Side-chain replacements in a minibinder against a Lactobacillales transposase

The target was a transposase from Lactobacillales, with this sequence: MSERIRTILKKFYVTELQNEVLNQLVNDTGLQTFSNYARRMLFKETSLFMRFDESQFDELIYSLRRIQNNLRQLSKIAEQSQDSQAYRAMDYSRRLVSHYEKQLTRYHKKKKRKLLSKGA

The starting design was a 92-residue minibinder: MSEKLLKALGNIMLQLAAFHIFFVIEENPESLEEGVELIDYLLEAIKKDPTKKEYIEAFKKAKKFLEENGKSESAKLGIKGIDIMLEIFENS

This is the structural model for those sequences.
């Protein structure tokens, strides 16, 4: 089954003229949906990481840790079958996962610090 | 390398490619439209049990995006990881 990554609905009202202009703008961009267009325009000048809340951020970290565990298990299989090419690829992959977990954690700290400095 | 192991590694590396694209969009917001569409393509491809040719195509698309839109160390690491996978899939 496919899992949706976008689960939160935001709504706003537009006038009939605004709706016509929006439809023209979306059509001018070709095969895009309104949702794709709206996200691109609303987040054009902000960090993509501003889309993540705490629970979504925890979910991303959890998924990277699951990938890390899977890679460790696959590395054992590759080592047991003496497939050094597979082992090296998996070792590099584990380093990449660790890199991204660190980057996600760093961005989450920035977001949390910014909120605390403004809302305290 | 067994077909089961190859596909498991391919799926993991396509998921990591999606994370690479995610960080490139952060660095280069004008790539948002292309990047989001590519992330959706990669994650959907994993669900459809791709053939070897389809894995190669997906990795090439991800590499092209990173080369055209990424300049950071993150993008360079992602390209290297994809090249490792392309070598493995093309020689399997």
């Amino acid at each position: 089954m496919s899992e949706r990554i976008r689960t939160i609905l935001k709504k706003f009202y537009v006038t009939e003229l605004q709706n016509e202009v929006l439809n023209q703008l979306v059509n001018d961009t070709g095969l895009q949906t309104f949702s794709n267009y709206a996200r691109r325009m609303l987040f054009k000048e902000t960090s993509l990481f501003m889309r993540f809340d705490e629970s979504q951020f925890d979910e991303l970290i959890y998924s990277l840790r699951r990938i890390q565990n899977n890679l460790r298990q696959l590395s054992k299989i590759a080592e047991q079958s003496q497939d050094s090419q597979a082992y090296r690829a998996m070792d590099y992959s584990r380093r990449l996962v660790s890199h991204y977990e660190k980057q996600l954690t760093r961005y989450h700290k920035k977001k949390k610090r910014k909120l605390l400095s403004k809302g305290a | 390398m067994s077909e089961k192991l190859l596909k498991a590694l391919g799926n993991i590396m396509l998921q990591l490619a999606a994370f690479h694209i995610f960080f490139v969009i952060e660095e280069n917001p004008e790539s948002l439209e292309e990047g989001v569409e590519l992330i959706d393509y990669l994650l959907e491809a994993i669900k459809k049990d791709p053939t070897k040719k389809e894995y190669i195509e997906a990795f090439k698309k991800a590499k092209k995006f990173l080369e055209e839109n990424g300049k950071s160390e993150s993008a360079k690491l992602g390209i290297k990881g994809i090249d490792i996978m392309l070598e493995i899939f093309e020689n399997s």

All structures and binding effects were predicted by computation, and none was measured experimentally.

The first variant combined F23W, E33D and K80F, in the binder's first, second and fourth helices, and ranked lower than the starting design. Neither version could be placed reliably on the target, so contacts offered no explanation. The starting sequence remained the working design.

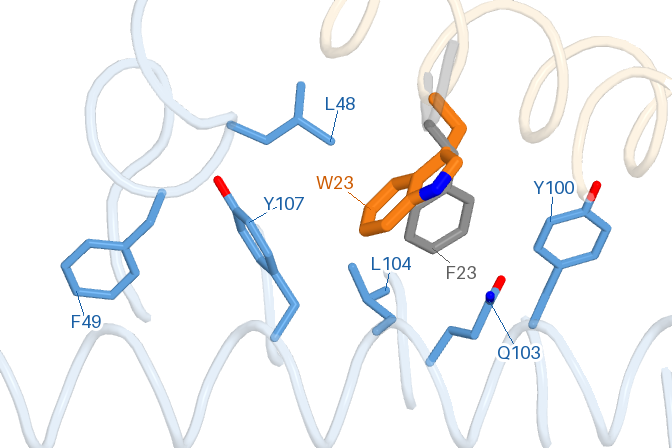
Binder replacement F23W, with the old side chain in gray, the new one in orange, and target residues including F49, Y100 and Y107 in blue. In every panel, a dashed line is a polar contact in that particular model; a bond that most other predictions lack is treated as absent in the text.

Together, M1Y, D40A and L77N were predicted to diminish binding. They altered the binder's N-terminus, second helix and fourth helix. With the binding arrangement still uncertain, the decline could not be traced to a contact or to any one replacement, and all three were dropped.

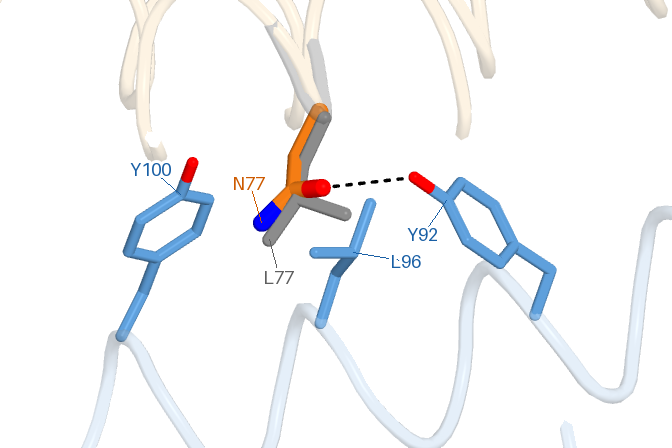
L77N near target Y92, L96 and Y100, with the earlier binder superimposed on the variant's pose.

E30D left the ranking about the same. It shortened an acidic side chain in the second helix while preserving its charge. The model still found no dependable placement for the binder, and the variant was not adopted.

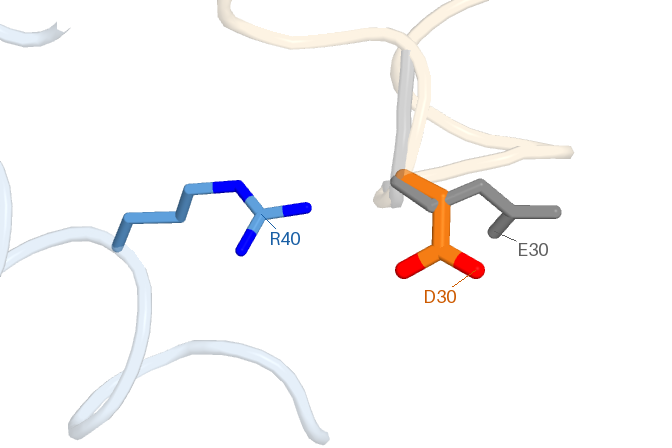
E30D beside target R40, with the earlier binder superimposed on the variant's pose.

A variant carrying L5R, L9I and K47S was expected to be a weaker binder. It put a charge and a beta-branched side chain into the first helix and removed a charge from the second. No trustworthy complex was available to explain the result, and the working design stayed unchanged.

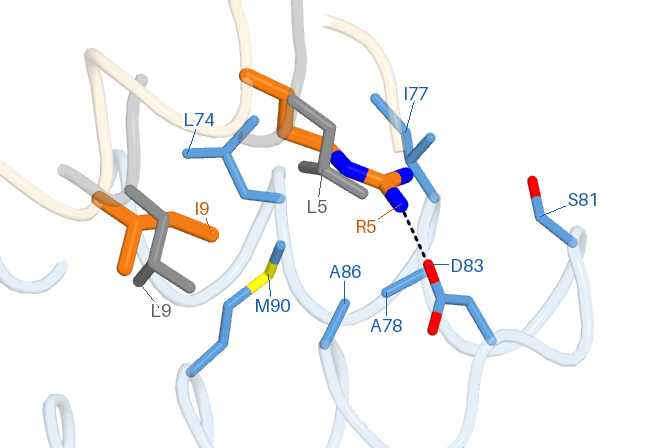
L5R and L9I among target residues including L74, I77, A86 and M90.

With L16F, the modelled interaction got weaker. An aromatic ring took the place of a smaller aliphatic side chain in the first helix, but its surroundings were too uncertain to interpret. Leucine was retained.

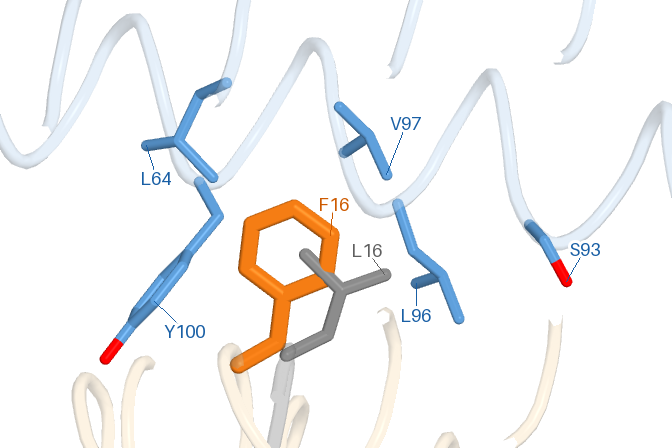
L16F with target L64, S93, L96, V97 and Y100.

M13Q, also in the first helix, was predicted to boost binding. The binder now took up a credible position, in which Q13 made light contact with target S93 and L96. A polar amide may have suited the neighborhood of the serine hydroxyl better than methionine did, although such faint contact hardly explained the whole gain. This variant became the working design.

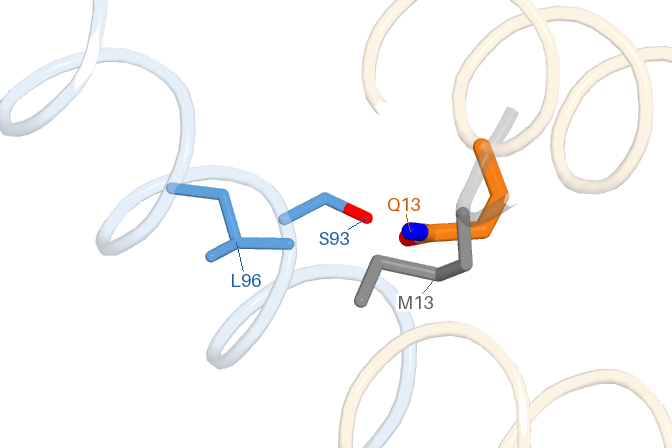
M13Q beside target S93 and L96.

The K80L variant ranked far lower and was discarded. In the working design, K80 of the fourth helix lay against target Y92, whereas with leucine the binder no longer had a well-defined position. Lysine can rest its long carbon chain on an aromatic ring while keeping its charged tip in water, a combination that leucine presumably could not reproduce.

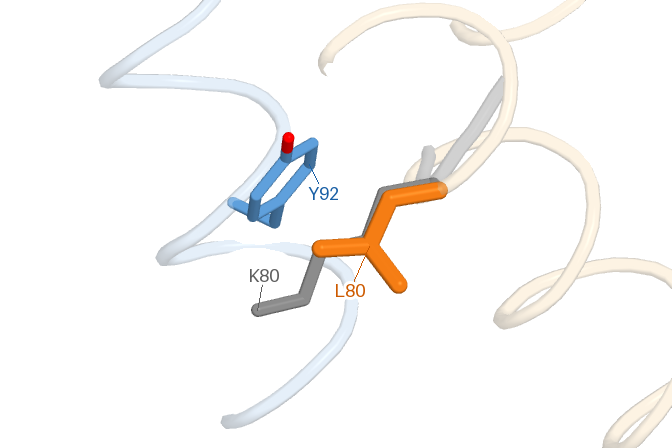
K80L beside target Y92, with the variant superimposed on the earlier design's pose.

With Q13I, L16A and I84M, the binder was predicted to bind more weakly. Beforehand, Q13 had grazed target S93 and L96, L16 had nestled against S93, L96 and V97, and I84 in the fourth helix had met target R88, A89 and Y92. Afterward the placement became unreliable. Shrinking L16 may have removed useful hydrophobic packing, but its effect could not be separated from the others. None of the three was kept.

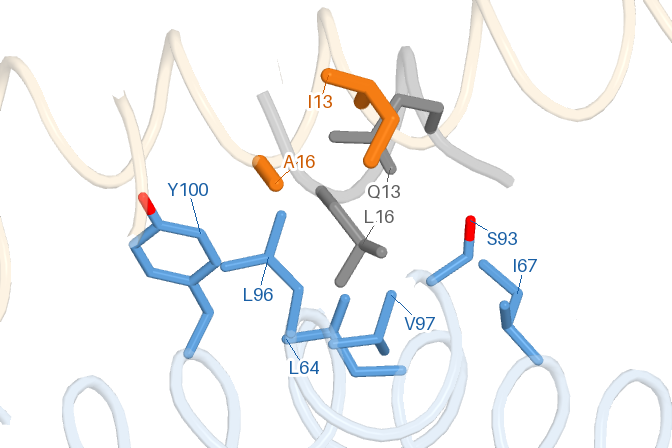
L16A and Q13I with target residues including S93, L96, V97 and Y100.

H20A made the modelled interaction much stronger. H20, in the first helix, had rested against target Y100 and formed a hydrogen bond with it, while alanine only brushed that tyrosine. Elsewhere, binder E73 gained contact with target H99. One plausible reading was that the histidine ring had crowded Y100, and that removing it let the helices settle better, which outweighed the lost hydrogen bond. H20A joined M13Q in the working design.

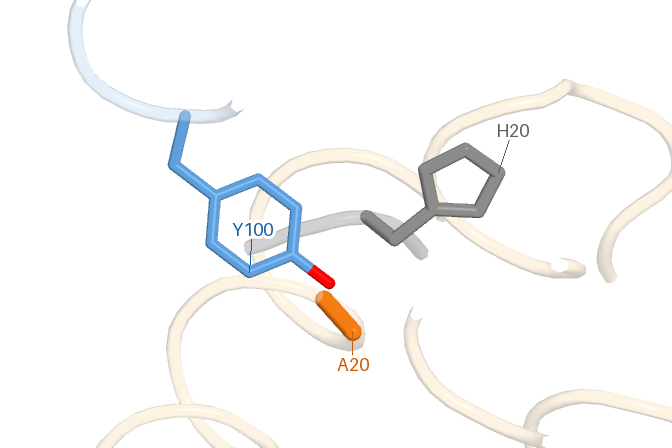
H20A next to target Y100.

The combination of Q15E, F22L and E30D was predicted to bind more tightly. In the first helix, E15 kept glutamine's contact with target I67 and added a salt bridge to R66. F22 had touched target L48 and F52, whereas L22 fitted against L48, F49 and L60. D30 made fuller contact with target R40 than E30 had. Binder F19 also reached target S63, and binder E26 gained a hydrogen bond to the backbone of target F49.

Charge pairing and a better hydrophobic fit were both plausible causes, but neither was isolated. E30D alone had made little difference earlier, though in a binder without a settled position. All three replacements were carried forward.

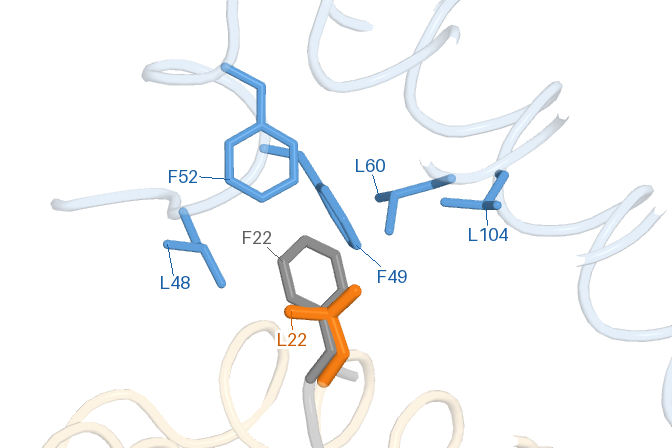
F22L among target L48, F49, F52, L60 and L104.

E37I made no appreciable difference to predicted binding. Both side chains at this second-helix position lay against target I5, so a more hydrophobic partner apparently added little there. The working design kept E37.

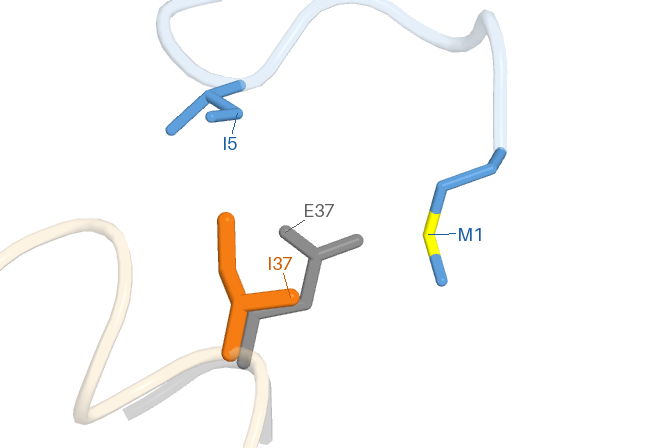
E37I with the target's M1 and I5.

L16F, now made in the updated working design, ranked lower. Phenylalanine preserved leucine's contacts with target S93, L96, V97 and Y100 and also reached I67. However, binder Q13 lost the hydrogen bond it had by then formed with target S93, and binder F19 lost contact with target L104. The larger ring seemed to gain its extra contact by disturbing its neighbors, and leucine again stayed.

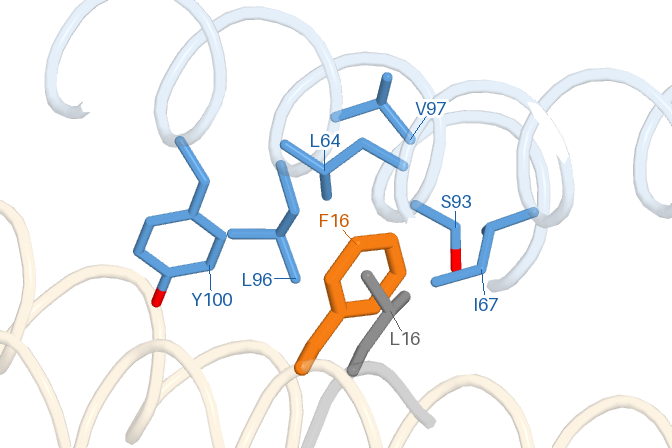
L16F amid target L64, I67, S93, L96, V97 and Y100.

After I84A, the modelled interaction was about as strong as before. Isoleucine had packed against target A89 and Y92, while alanine had no consistent partner. Binder M1 also lost target D83 and Q85, and binder L9 lost A86. In exchange, binder L5, S74 and L77 picked up packing with target M90, Y100 and L96, respectively. This suggested a compensating shift across the interface. I84 was retained.

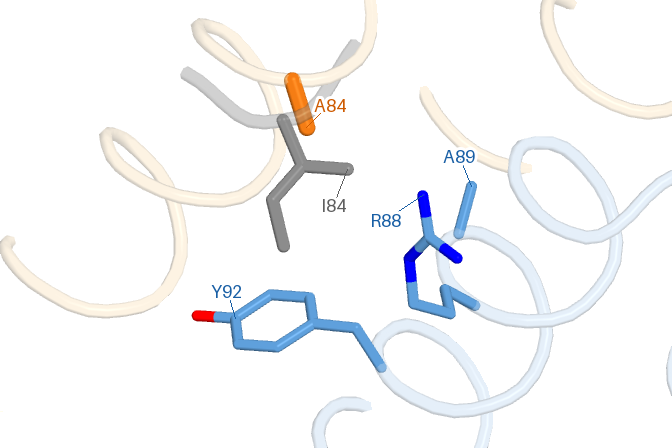
I84A with target R88, A89 and Y92.

E15Q, F23L and E26F, all in the first helix, were together predicted to diminish binding. Q15 still touched target I67 but lacked the salt bridge to R66. L23 kept contact with target Y100, Q103 and L104, yet no longer reached F49 or Y107. F26 met only target Y107, giving up glutamate's hydrogen bonds to S47 and to the backbone of L48 and F49.

Nearby, binder L22 lost target L48 and F49 and binder F19 lost S63, although binder A20 gained packing against Y100. Both the missing polar bonds and the reduced packing could have contributed, and the set was rejected.

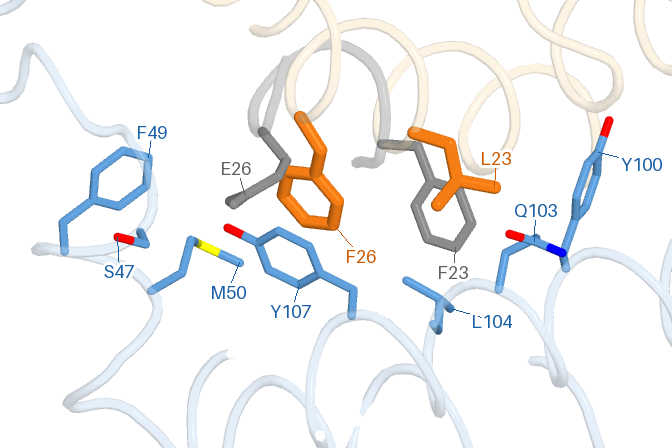
E26F and F23L with target residues including S47, F49, Y100, L104 and Y107.

The L9R variant ranked about level with the working design. Leucine in the first helix had contacted target A86 and M90. Arginine kept M90 and formed a hydrogen bond to the backbone of target L74. Binder L5 and I12 gained contacts with target I77 and N70, respectively, while binder M1 lost its hold on target D83 and Q85. The gains and losses appeared to cancel, and L9 stayed.

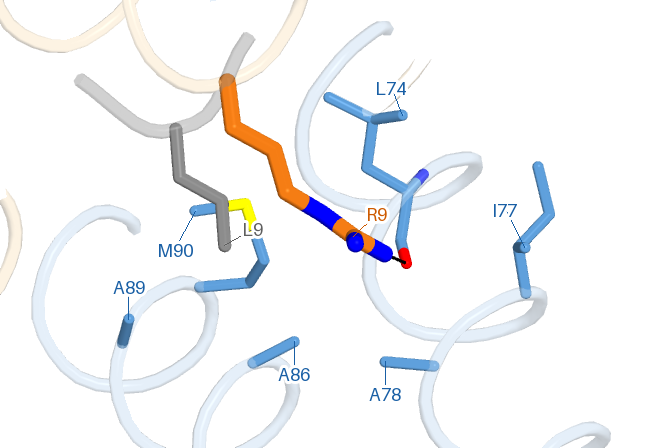
L9R among target residues including L74, A86 and M90.

E37D left predicted binding essentially unchanged. The shorter acid traded contact with target I5 for a salt bridge to R6. An exposed ion pair competes with water, which may be why this one brought no clear benefit. It was not adopted.

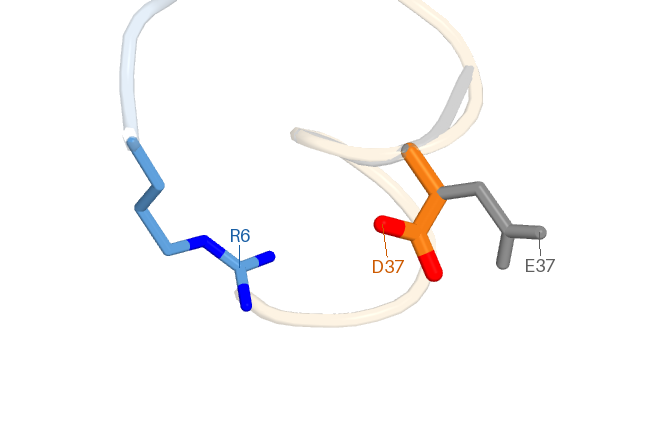
E37D beside target R6, with the earlier binder superimposed on the variant's pose.

The best design overall carried M13Q, Q15E, H20A, F22L and E30D. It ranked far higher than the starting design and had a confidently predicted interface.

Its sequence was: MSEKLLKALGNIQLELAAFAILFVIEENPDSLEEGVELIDYLLEAIKKDPTKKEYIEAFKKAKKFLEENGKSESAKLGIKGIDIMLEIFENS

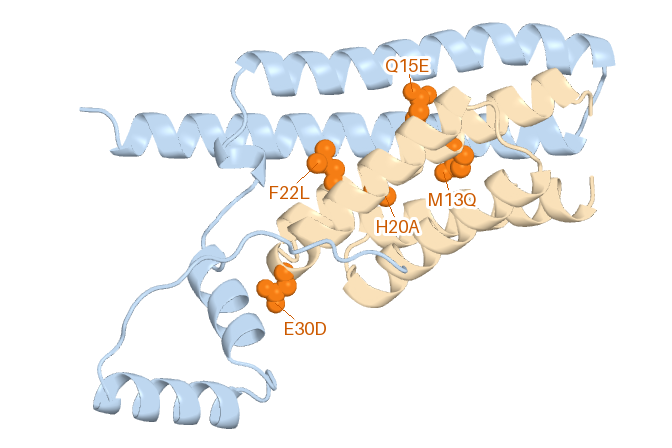
The whole final complex, with the target in pale blue, the binder in pale orange, and side chains that differ from the start as orange spheres.

Against this target, the predictions favored a first helix with a well-fitted hydrophobic face. Binder L16 lay against target L96, V97 and Y100, binder F19 against L60, L64 and L104, binder L22 against L48, F49 and L60, and binder F23 against F49, Y100 and Y107. Binder L5, L9 and I12 extended that surface. The clearest evidence on size came from single replacements, which favored leucine over phenylalanine at position 16 and, strongly, alanine over histidine at position 20.

Around this core, the favored binder offered matching polar groups: glutamine at 13 for target S93, an acid at 15 for target R66, and an acid at 26 for target S47 and the adjoining backbone. Support for the two acids came only from combined replacements. The fourth helix supplied a second contact surface, where lysine at 80, against target Y92, was much preferred to leucine. Binder positions 9, 37 and 84 tolerated the single replacements tried without clear gain.

The predictions argued against bulky rings at binder positions 16 and 20, against leucine at 80 and, less certainly, against removing the acids at 15 and 26 or the ring at 23. They also favored judging each replacement by the whole interface, since a new contact often came at the expense of others.